The target is an acyl carrier protein from Flavobacteriales: MDEFKIRFNKLLVHKFGVHQNQIRPEAYFTKDLGADMLDIVELMLEFENEFNIAIPENEAEKLNTFGDAETYIRNVIENADS

The starting binder is a nanobody: QGQLVESGGGLVQPGGSLRLSCADAGDFISLKTMAWYRQAPGKERELVARIKYNGPTKYADFVKGRFTISRDNAKSTLYLQMNSLKPEDTAMYYCAGIRVSASGEDTPAYWGQGTRVTVSA

The site takes in the target's helical residues Glu3, Phe4, Arg7, Phe51, Tyr72 and Val76 to Glu78, its Asn52 to Ala54 loop, and Ala80 and Asp81 near its end. Both chains are numbered sequentially, without an antibody scheme. Every structure and effect described here comes from computer prediction of the complex, and none is measured. Each variant edits the parent, the best binder so far, and replaces it only if predicted binding improves.

What happens with Tyr110Met, which replaces a CDR3 tyrosine that lies against target Asn52 and hydrogen-bonds to it?

Prediction: Computed binding goes down sharply. The binder can no longer be placed reliably, so its new contacts are unknown. A flexible methionine may be a poor substitute for a ring that can both cover target Asn52 and support CDR3.

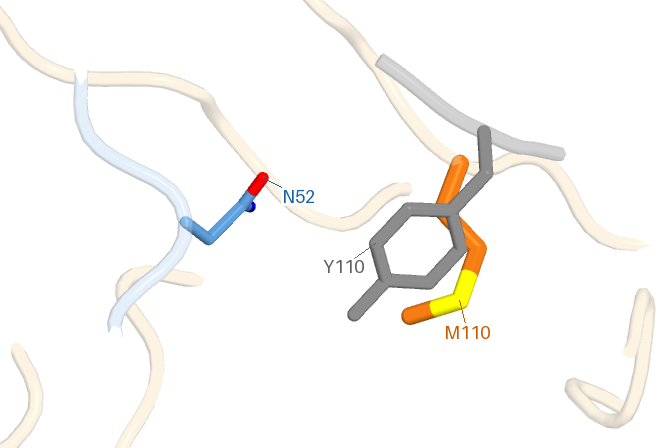
Tyr110Met beside target Asn52, with the old side chain gray, the new one orange and the target blue. Throughout, dashed lines are the polar contacts of just the one model drawn; the text follows the consensus of the predictions, so the two can differ.

What if Tyr110Ala removes that ring while Arg99Asn shortens a CDR3 residue resting on target Ile53 and Ala54?

Prediction: The modelled interaction gets much weaker, and no dependable arrangement emerges. Both edits take bulk away from the same target loop, a plausible cause, though their shares cannot be separated.

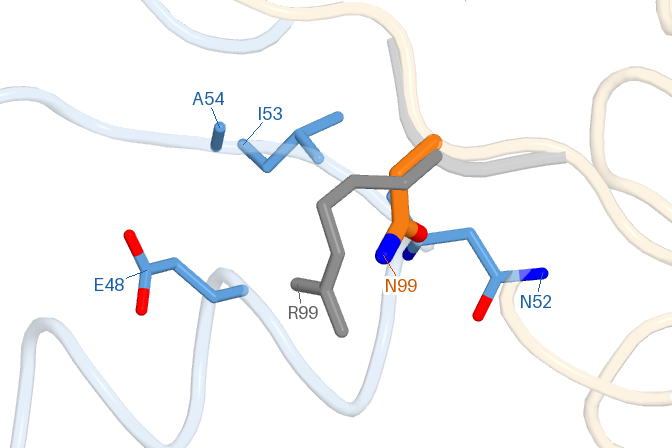
Arg99Asn, overlaid on the parent's pose, near target Asn52, Ile53 and Ala54.

How does the binder respond to Pro56Ser in CDR2 and Ala109Asn in CDR3, where neither old residue keeps a steady contact?

Prediction: Predicted binding is improved, and this variant becomes the parent. Ser56 makes no lasting contact, but Asn109 hydrogen-bonds to target Asn52, which also gains a bond from the binder's Ile98 backbone and packing from its Arg99. Binder Tyr53 and Tyr110 each lose a hydrogen bond, and Phe28 leaves target Glu50. Fuller enclosure of target Asn52 may outweigh those losses, although neither edit is tested alone.

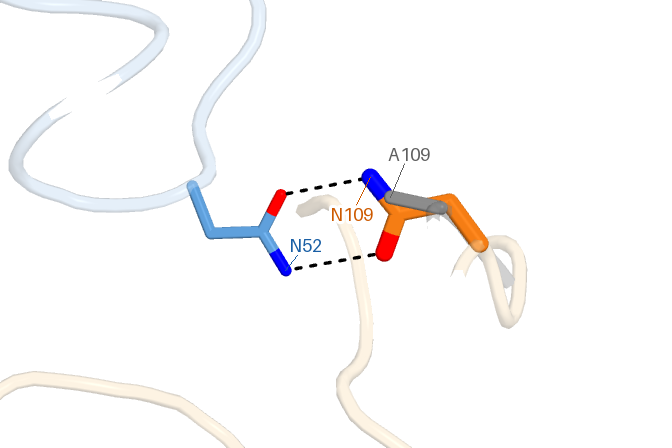
Ala109Asn beside target Asn52.

Does Asn54Thr matter, at a CDR2 position that leans on target Glu78?

Prediction: Predicted binding is essentially unchanged, so Asn54 stays. Threonine leans on the same glutamate, suggesting that either small polar side chain can supply this contact.

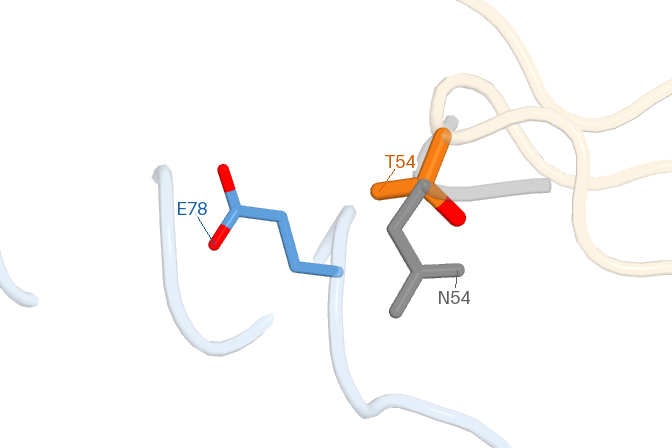
Asn54Thr beside target Glu78.

Binder Arg50 forms a salt bridge with target Asp81. Binder Val100 pairs its backbone with target Asn52 and Ala54 and packs against Ile53 and Val76. What do Arg50Asn and Val100Ile do together?

Prediction: The pair is predicted to be very damaging. Ile100 keeps the valine's contacts and also reaches target Ile77, but Asn50 has no stable partner, and binder Ala102 leaves target Tyr72. The missing salt bridge is a likely cause, though the larger isoleucine could also displace CDR3.

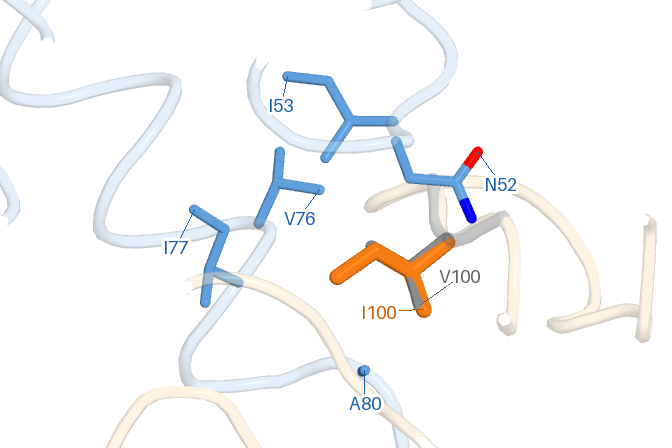
Val100Ile among target Asn52, Ile53, Val76 and Ile77.

Binder Ser30 hydrogen-bonds to target Glu3, Leu31 nestles among target Glu3, Phe4, Arg7 and Phe51, and Tyr53 covers target Ile77 and Glu78. How do Ser30Lys, Leu31Lys and Tyr53Arg fare?

Prediction: Predicted binding is greatly reduced, and the complex is too uncertain to show contacts. Although the target is acidic overall, its phenylalanines and isoleucine make this patch partly greasy, and burying positive charges there is probably costly.

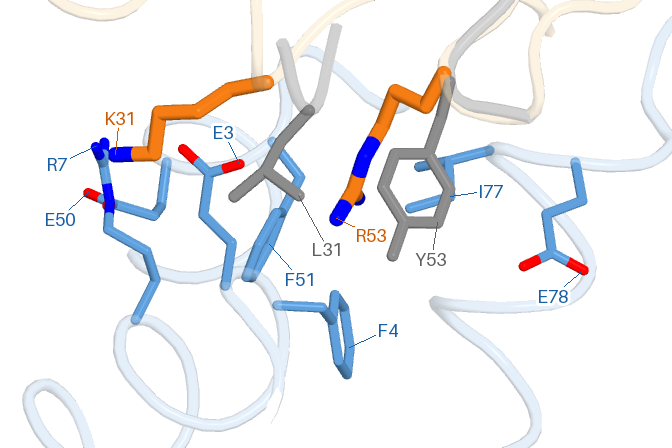
Leu31Lys and Tyr53Arg, overlaid on the parent's pose, near target Phe4, Phe51, Ile77 and Glu78.

What about Asp106Glu, which lengthens a CDR3 acid that only grazes target Ala80 and Asp81?

Prediction: Computed binding goes up, and the edit is carried forward. Glu106 merely brushes the like-charged target Asp81. Binder Gln1 gains a hydrogen bond to target Asn52, while binder Lys52 loses a salt bridge to target Asp81. These contacts do not explain the gain.

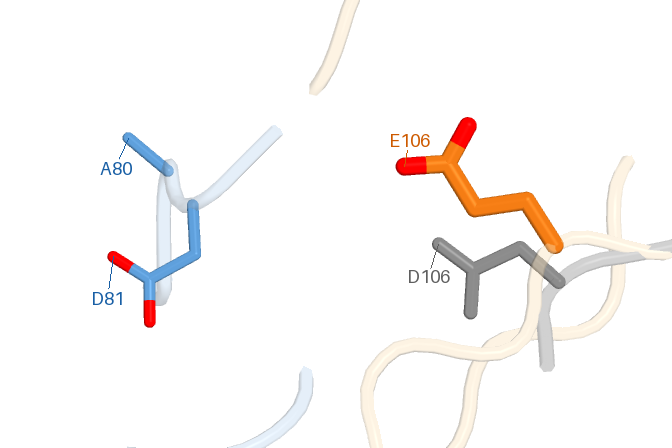
Asp106Glu near target Ala80 and Asp81.

Binder Asn54 now bonds to the backbone of target Glu78, Val100 pairs with the target loop and touches its Val76, and Asn109 bonds to target Asn52. What follows from Asn54Asp, Val100Met and Asn109Gln?

Prediction: The modelled interaction gets far weaker, with no trustworthy placement of the binder. Aspartate may be repelled by target Glu78, and the two longer side chains may fit poorly along the loop, but no single edit can be blamed.

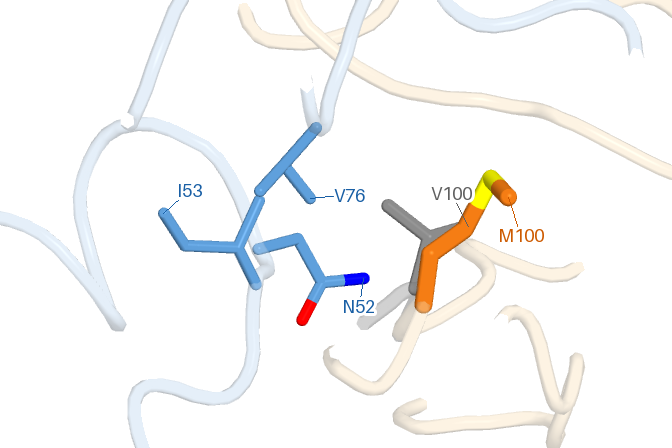
Val100Met, overlaid on the parent's pose, near target Asn52, Ile53 and Val76.

Ser101 in CDR3 hardly reaches target Ala54 and Val76. What is the effect of Ser101Phe?

Prediction: Predicted binding is reduced. The ring does settle on target Ala54, and binder Lys52 regains its salt bridge with target Asp81, so the contacts alone do not account for the loss. Such bulk may be awkward beside the backbone pairing of binder Val100.

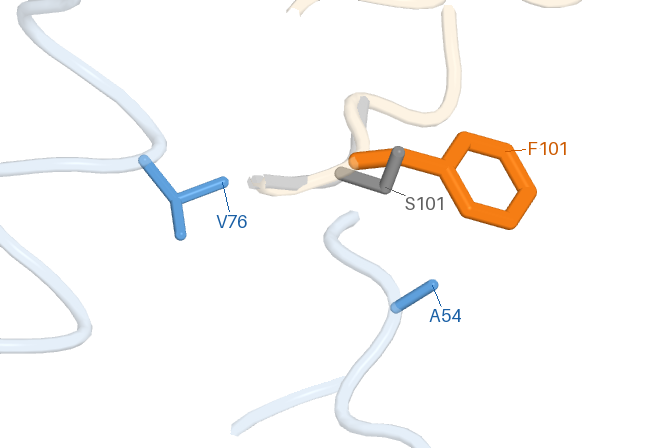
Ser101Phe near target Ala54 and Val76.

Where does Lys32Tyr lead, given that this CDR1 lysine rests on target Asn52?

Prediction: The edit is predicted to be tolerated, with no clear gain, and is not kept. Tyrosine lies against target Phe51 and Asn52 and bonds to the backbone of target Asn49. Further bonds appear to target Arg7 and Asp2. New hydrogen bonds replace bonds to water, which may be why they bring no net benefit.

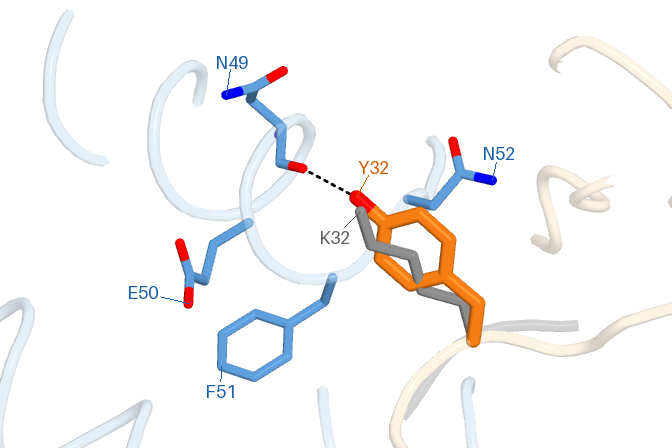
Lys32Tyr beside target Asn49, Phe51 and Asn52.

Binder Phe28 lies on target Arg7, Leu31 sits in the patch around target Phe4 and Phe51, and the Ile98 backbone bonds to target Asn52. What comes of Phe28Gly, Leu31Ile and Ile98Val?

Prediction: The modelled interaction gets stronger, and all three edits enter the parent. Ile31 and Val98 preserve the old contacts, while Gly28 has no regular partner. The backbone of binder Asp27 now bonds to target Arg7, and binder Arg99 to the backbone of target Ile53, though binder Gln1 loses its bond. Glycine may let CDR1 settle differently, but the credit belongs to the set.

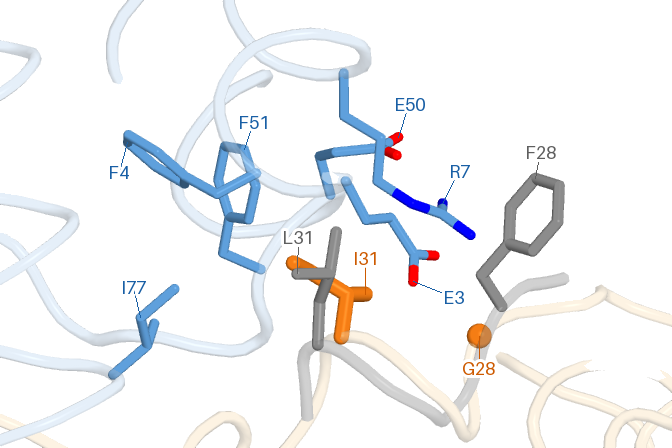
Leu31Ile and Phe28Gly near target Glu3, Phe4, Arg7 and Phe51.

In this parent, Tyr53 packs against target Phe4, Ile77 and Glu78 and bonds to the Phe4 backbone. What does Tyr53Arg do alone?

Prediction: Computed binding goes down. Arginine still touches target Ile77 and forms a salt bridge with target Glu78, but it gives up Phe4 and approaches the target's positive Arg74. The new charge pair apparently cannot repay that repulsion and the lost aromatic contact.

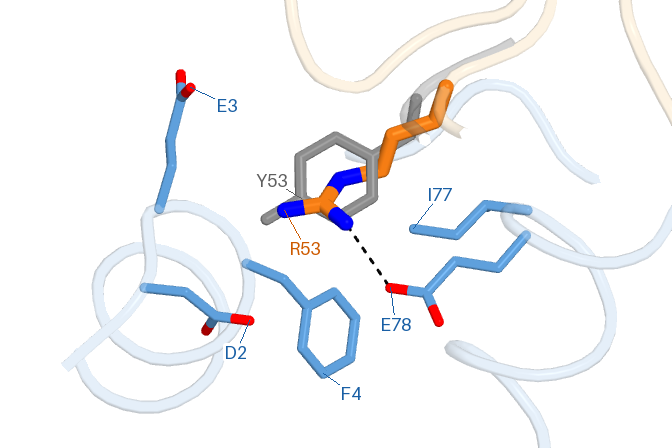
Tyr53Arg among target Phe4, Ile77 and Glu78.

Binder Lys52 currently bonds to the backbone of target Ala80 and bridges to target Asp81, while the Val100 side chain meets target Val76. How do Lys52Ser and Val100Arg play out?

Prediction: Predicted binding is much reduced. The binder shifts, Ser52 falls out of contact, and binder residues 31, 53 and 54 each lose an interaction. Arg100 keeps the backbone pairing and reaches target Ala80 and the Val76 backbone. Either the lost lysine or the long arginine at a hydrophobic spot could drive the shift.

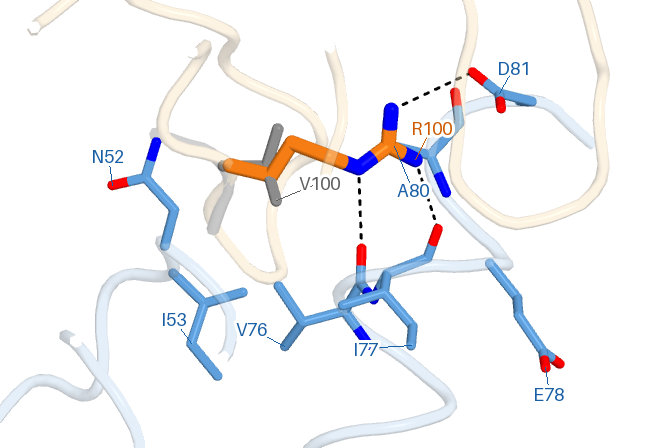
Val100Arg near target Asn52, Ile53, Val76 and Ala80.

Binder Ile31 and Tyr53 both touch target Phe4 and its surroundings, while Tyr110 now only skims target Asn52. What is expected of Ile31Ala, Tyr53Pro and Tyr110Phe?

Prediction: Together they are predicted to be highly damaging. Ala31 retains only target Phe51, Pro53 only target Ile77, and Phe110 remains marginal. Binder Ser30 picks up contacts with target Glu3 and Arg7, but these probably cannot make up for uncovering the hydrophobic patch.

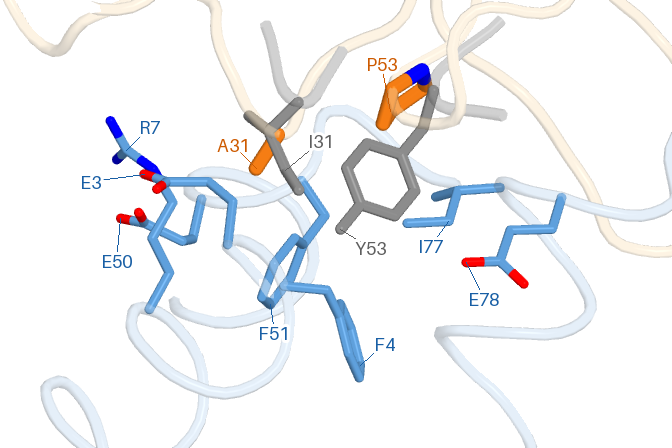
Ile31Ala and Tyr53Pro near target Phe4, Phe51 and Ile77.

How does Lys32Tyr behave in the present parent, where the lysine touches both target Phe51 and Asn52?

Prediction: This time the modelled interaction gets weaker. Tyrosine makes the same contacts as before, but binder Ile31 loses its packing on target Glu3. With lysine already covering Phe51, the ring may add little while disturbing the altered CDR1. An edit's effect can depend on its neighbours.

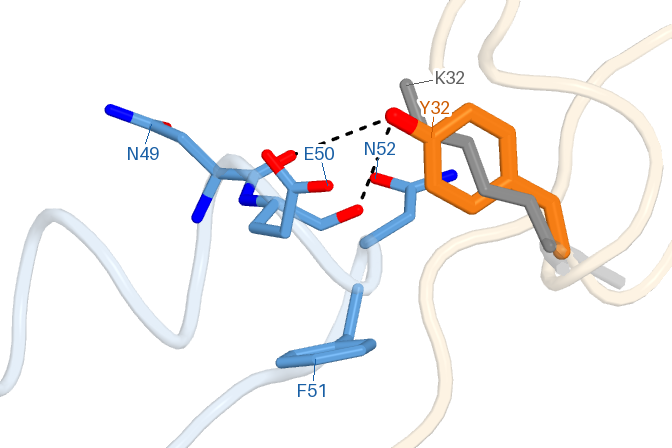
Lys32Tyr with target Asn49, Glu50, Phe51 and Asn52.

Binder Asn54 holds target Glu78, Gly97 is just within reach of target Asn52, and Ser101 brushes target Ala54, Val76 and Ala80. What happens with Asn54Arg, Gly97Arg and Ser101Thr?

Prediction: Computed binding stays about level, and the parent stands. Arg54 trades Glu78 for a salt bridge with target Asp2, close to the like-charged target Arg74, while Arg97 and Thr101 remain peripheral. Gains and losses plausibly cancel.

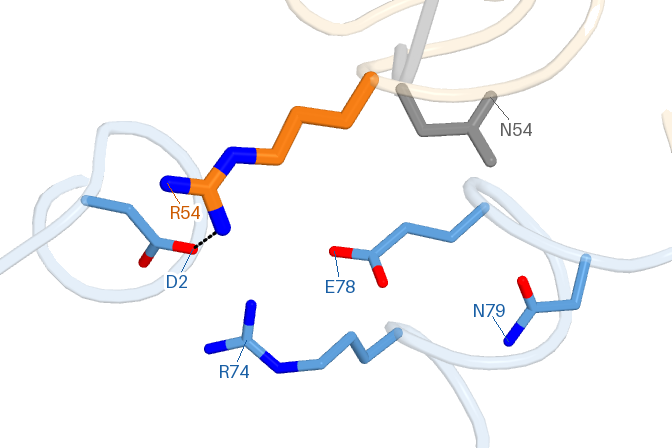
Asn54Arg near target Asp2, Arg74 and Glu78.

Binder Ser56 now hydrogen-bonds to target Asp81, and Ala102 sits against target Tyr72. What do Ser56Arg and Ala102Trp bring?

Prediction: Computed binding goes down steeply. Arg56 rests on target Ala80 instead, Trp102 lies on target Pro56 and Glu59, and binder Arg99 loses its bond to target Ile53. Both replacements seem too large for the original niches, though either might dominate the loss.

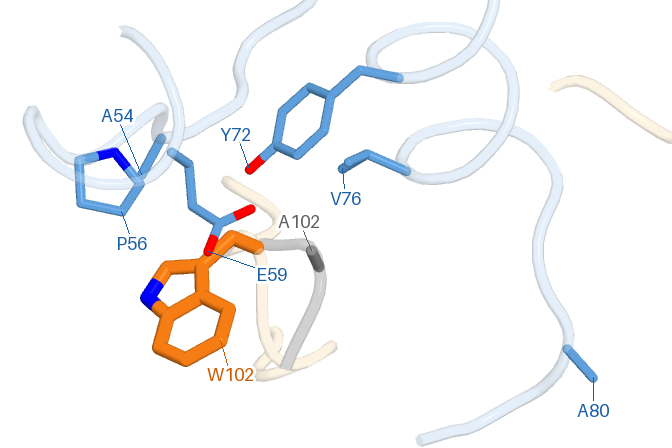
Ala102Trp near target Pro56, Glu59 and Tyr72.

What does Ser30Arg change, where the CDR1 serine hydrogen-bonds to target Glu3?

Prediction: Predicted binding is about unchanged, so serine remains. Arginine forms a salt bridge with target Glu3 but also nears target Arg7, and binder Ser56 and Arg99 each lose a hydrogen bond. On this mixed-charge surface, repulsion may offset attraction.

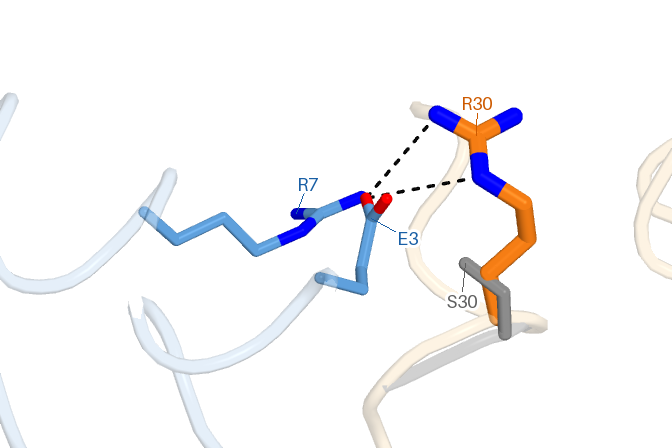
Ser30Arg beside target Glu3 and Arg7.

What about Tyr53Thr, which puts a small polar residue in place of the ring spanning target Phe4, Ile77 and Glu78?

Prediction: The edit is predicted to be damaging. Threonine bonds to the backbone of target Ile77 but loses the ring's packing, and binder Ser30, Asn54 and Arg99 each lose a contact. As with arginine and proline here, failing to reach target Phe4 is a likely cost.

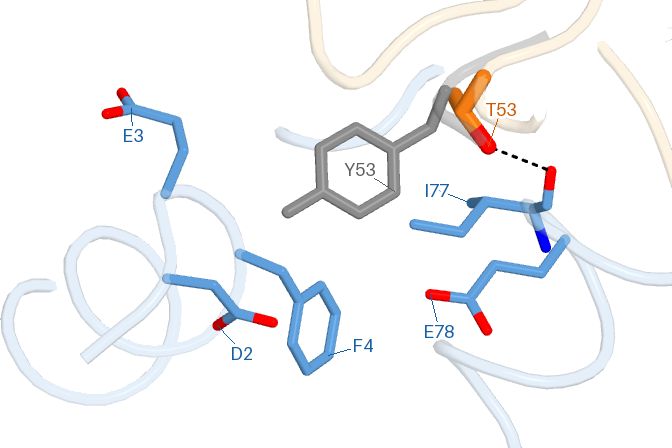
Tyr53Thr near target Phe4, Ile77 and Glu78.

The best design carries Phe28Gly, Leu31Ile, Pro56Ser, Ile98Val, Asp106Glu and Ala109Asn, and its predicted binding is greatly improved over the start: QGQLVESGGGLVQPGGSLRLSCADAGDGISIKTMAWYRQAPGKERELVARIKYNGSTKYADFVKGRFTISRDNAKSTLYLQMNSLKPEDTAMYYCAGVRVSASGEETPNYWGQGTRVTVSA

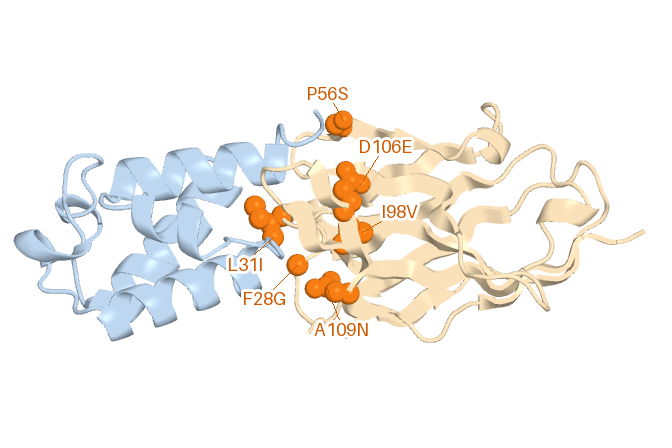
The whole final complex, target pale blue and binder pale orange, with side chains that differ from the start as orange spheres.

What, then, does this target want? Along its Asn52 to Ala54 loop, the predictions favor a CDR3 that pairs backbone to backbone through a compact Val100 and surrounds target Asn52 with the Val98 backbone, Arg99 and Asn109. They also favor keeping binder Tyr110, and small residues at 101 and 102. Over target Phe4, Phe51 and Ile77, they favor a branched aliphatic residue at binder position 31 and tyrosine at 53. Facing target Asp81, the preferred binder offers positive Arg50 and Lys52 and a small polar Ser56. The evidence for the two tyrosines and position 101 includes single edits, whereas the rest comes from combinations. Glutamate is favored over aspartate at binder position 106, for no evident reason, and positions 30 and 54 allow some variety.

The predictions argue against putting charge on the hydrophobic patch, shrinking the side chains that cover it, or adding much bulk at binder positions 100 to 102. Arginines that reach a target acid but land near target Arg7 or Arg74 bring no computed gain in binding.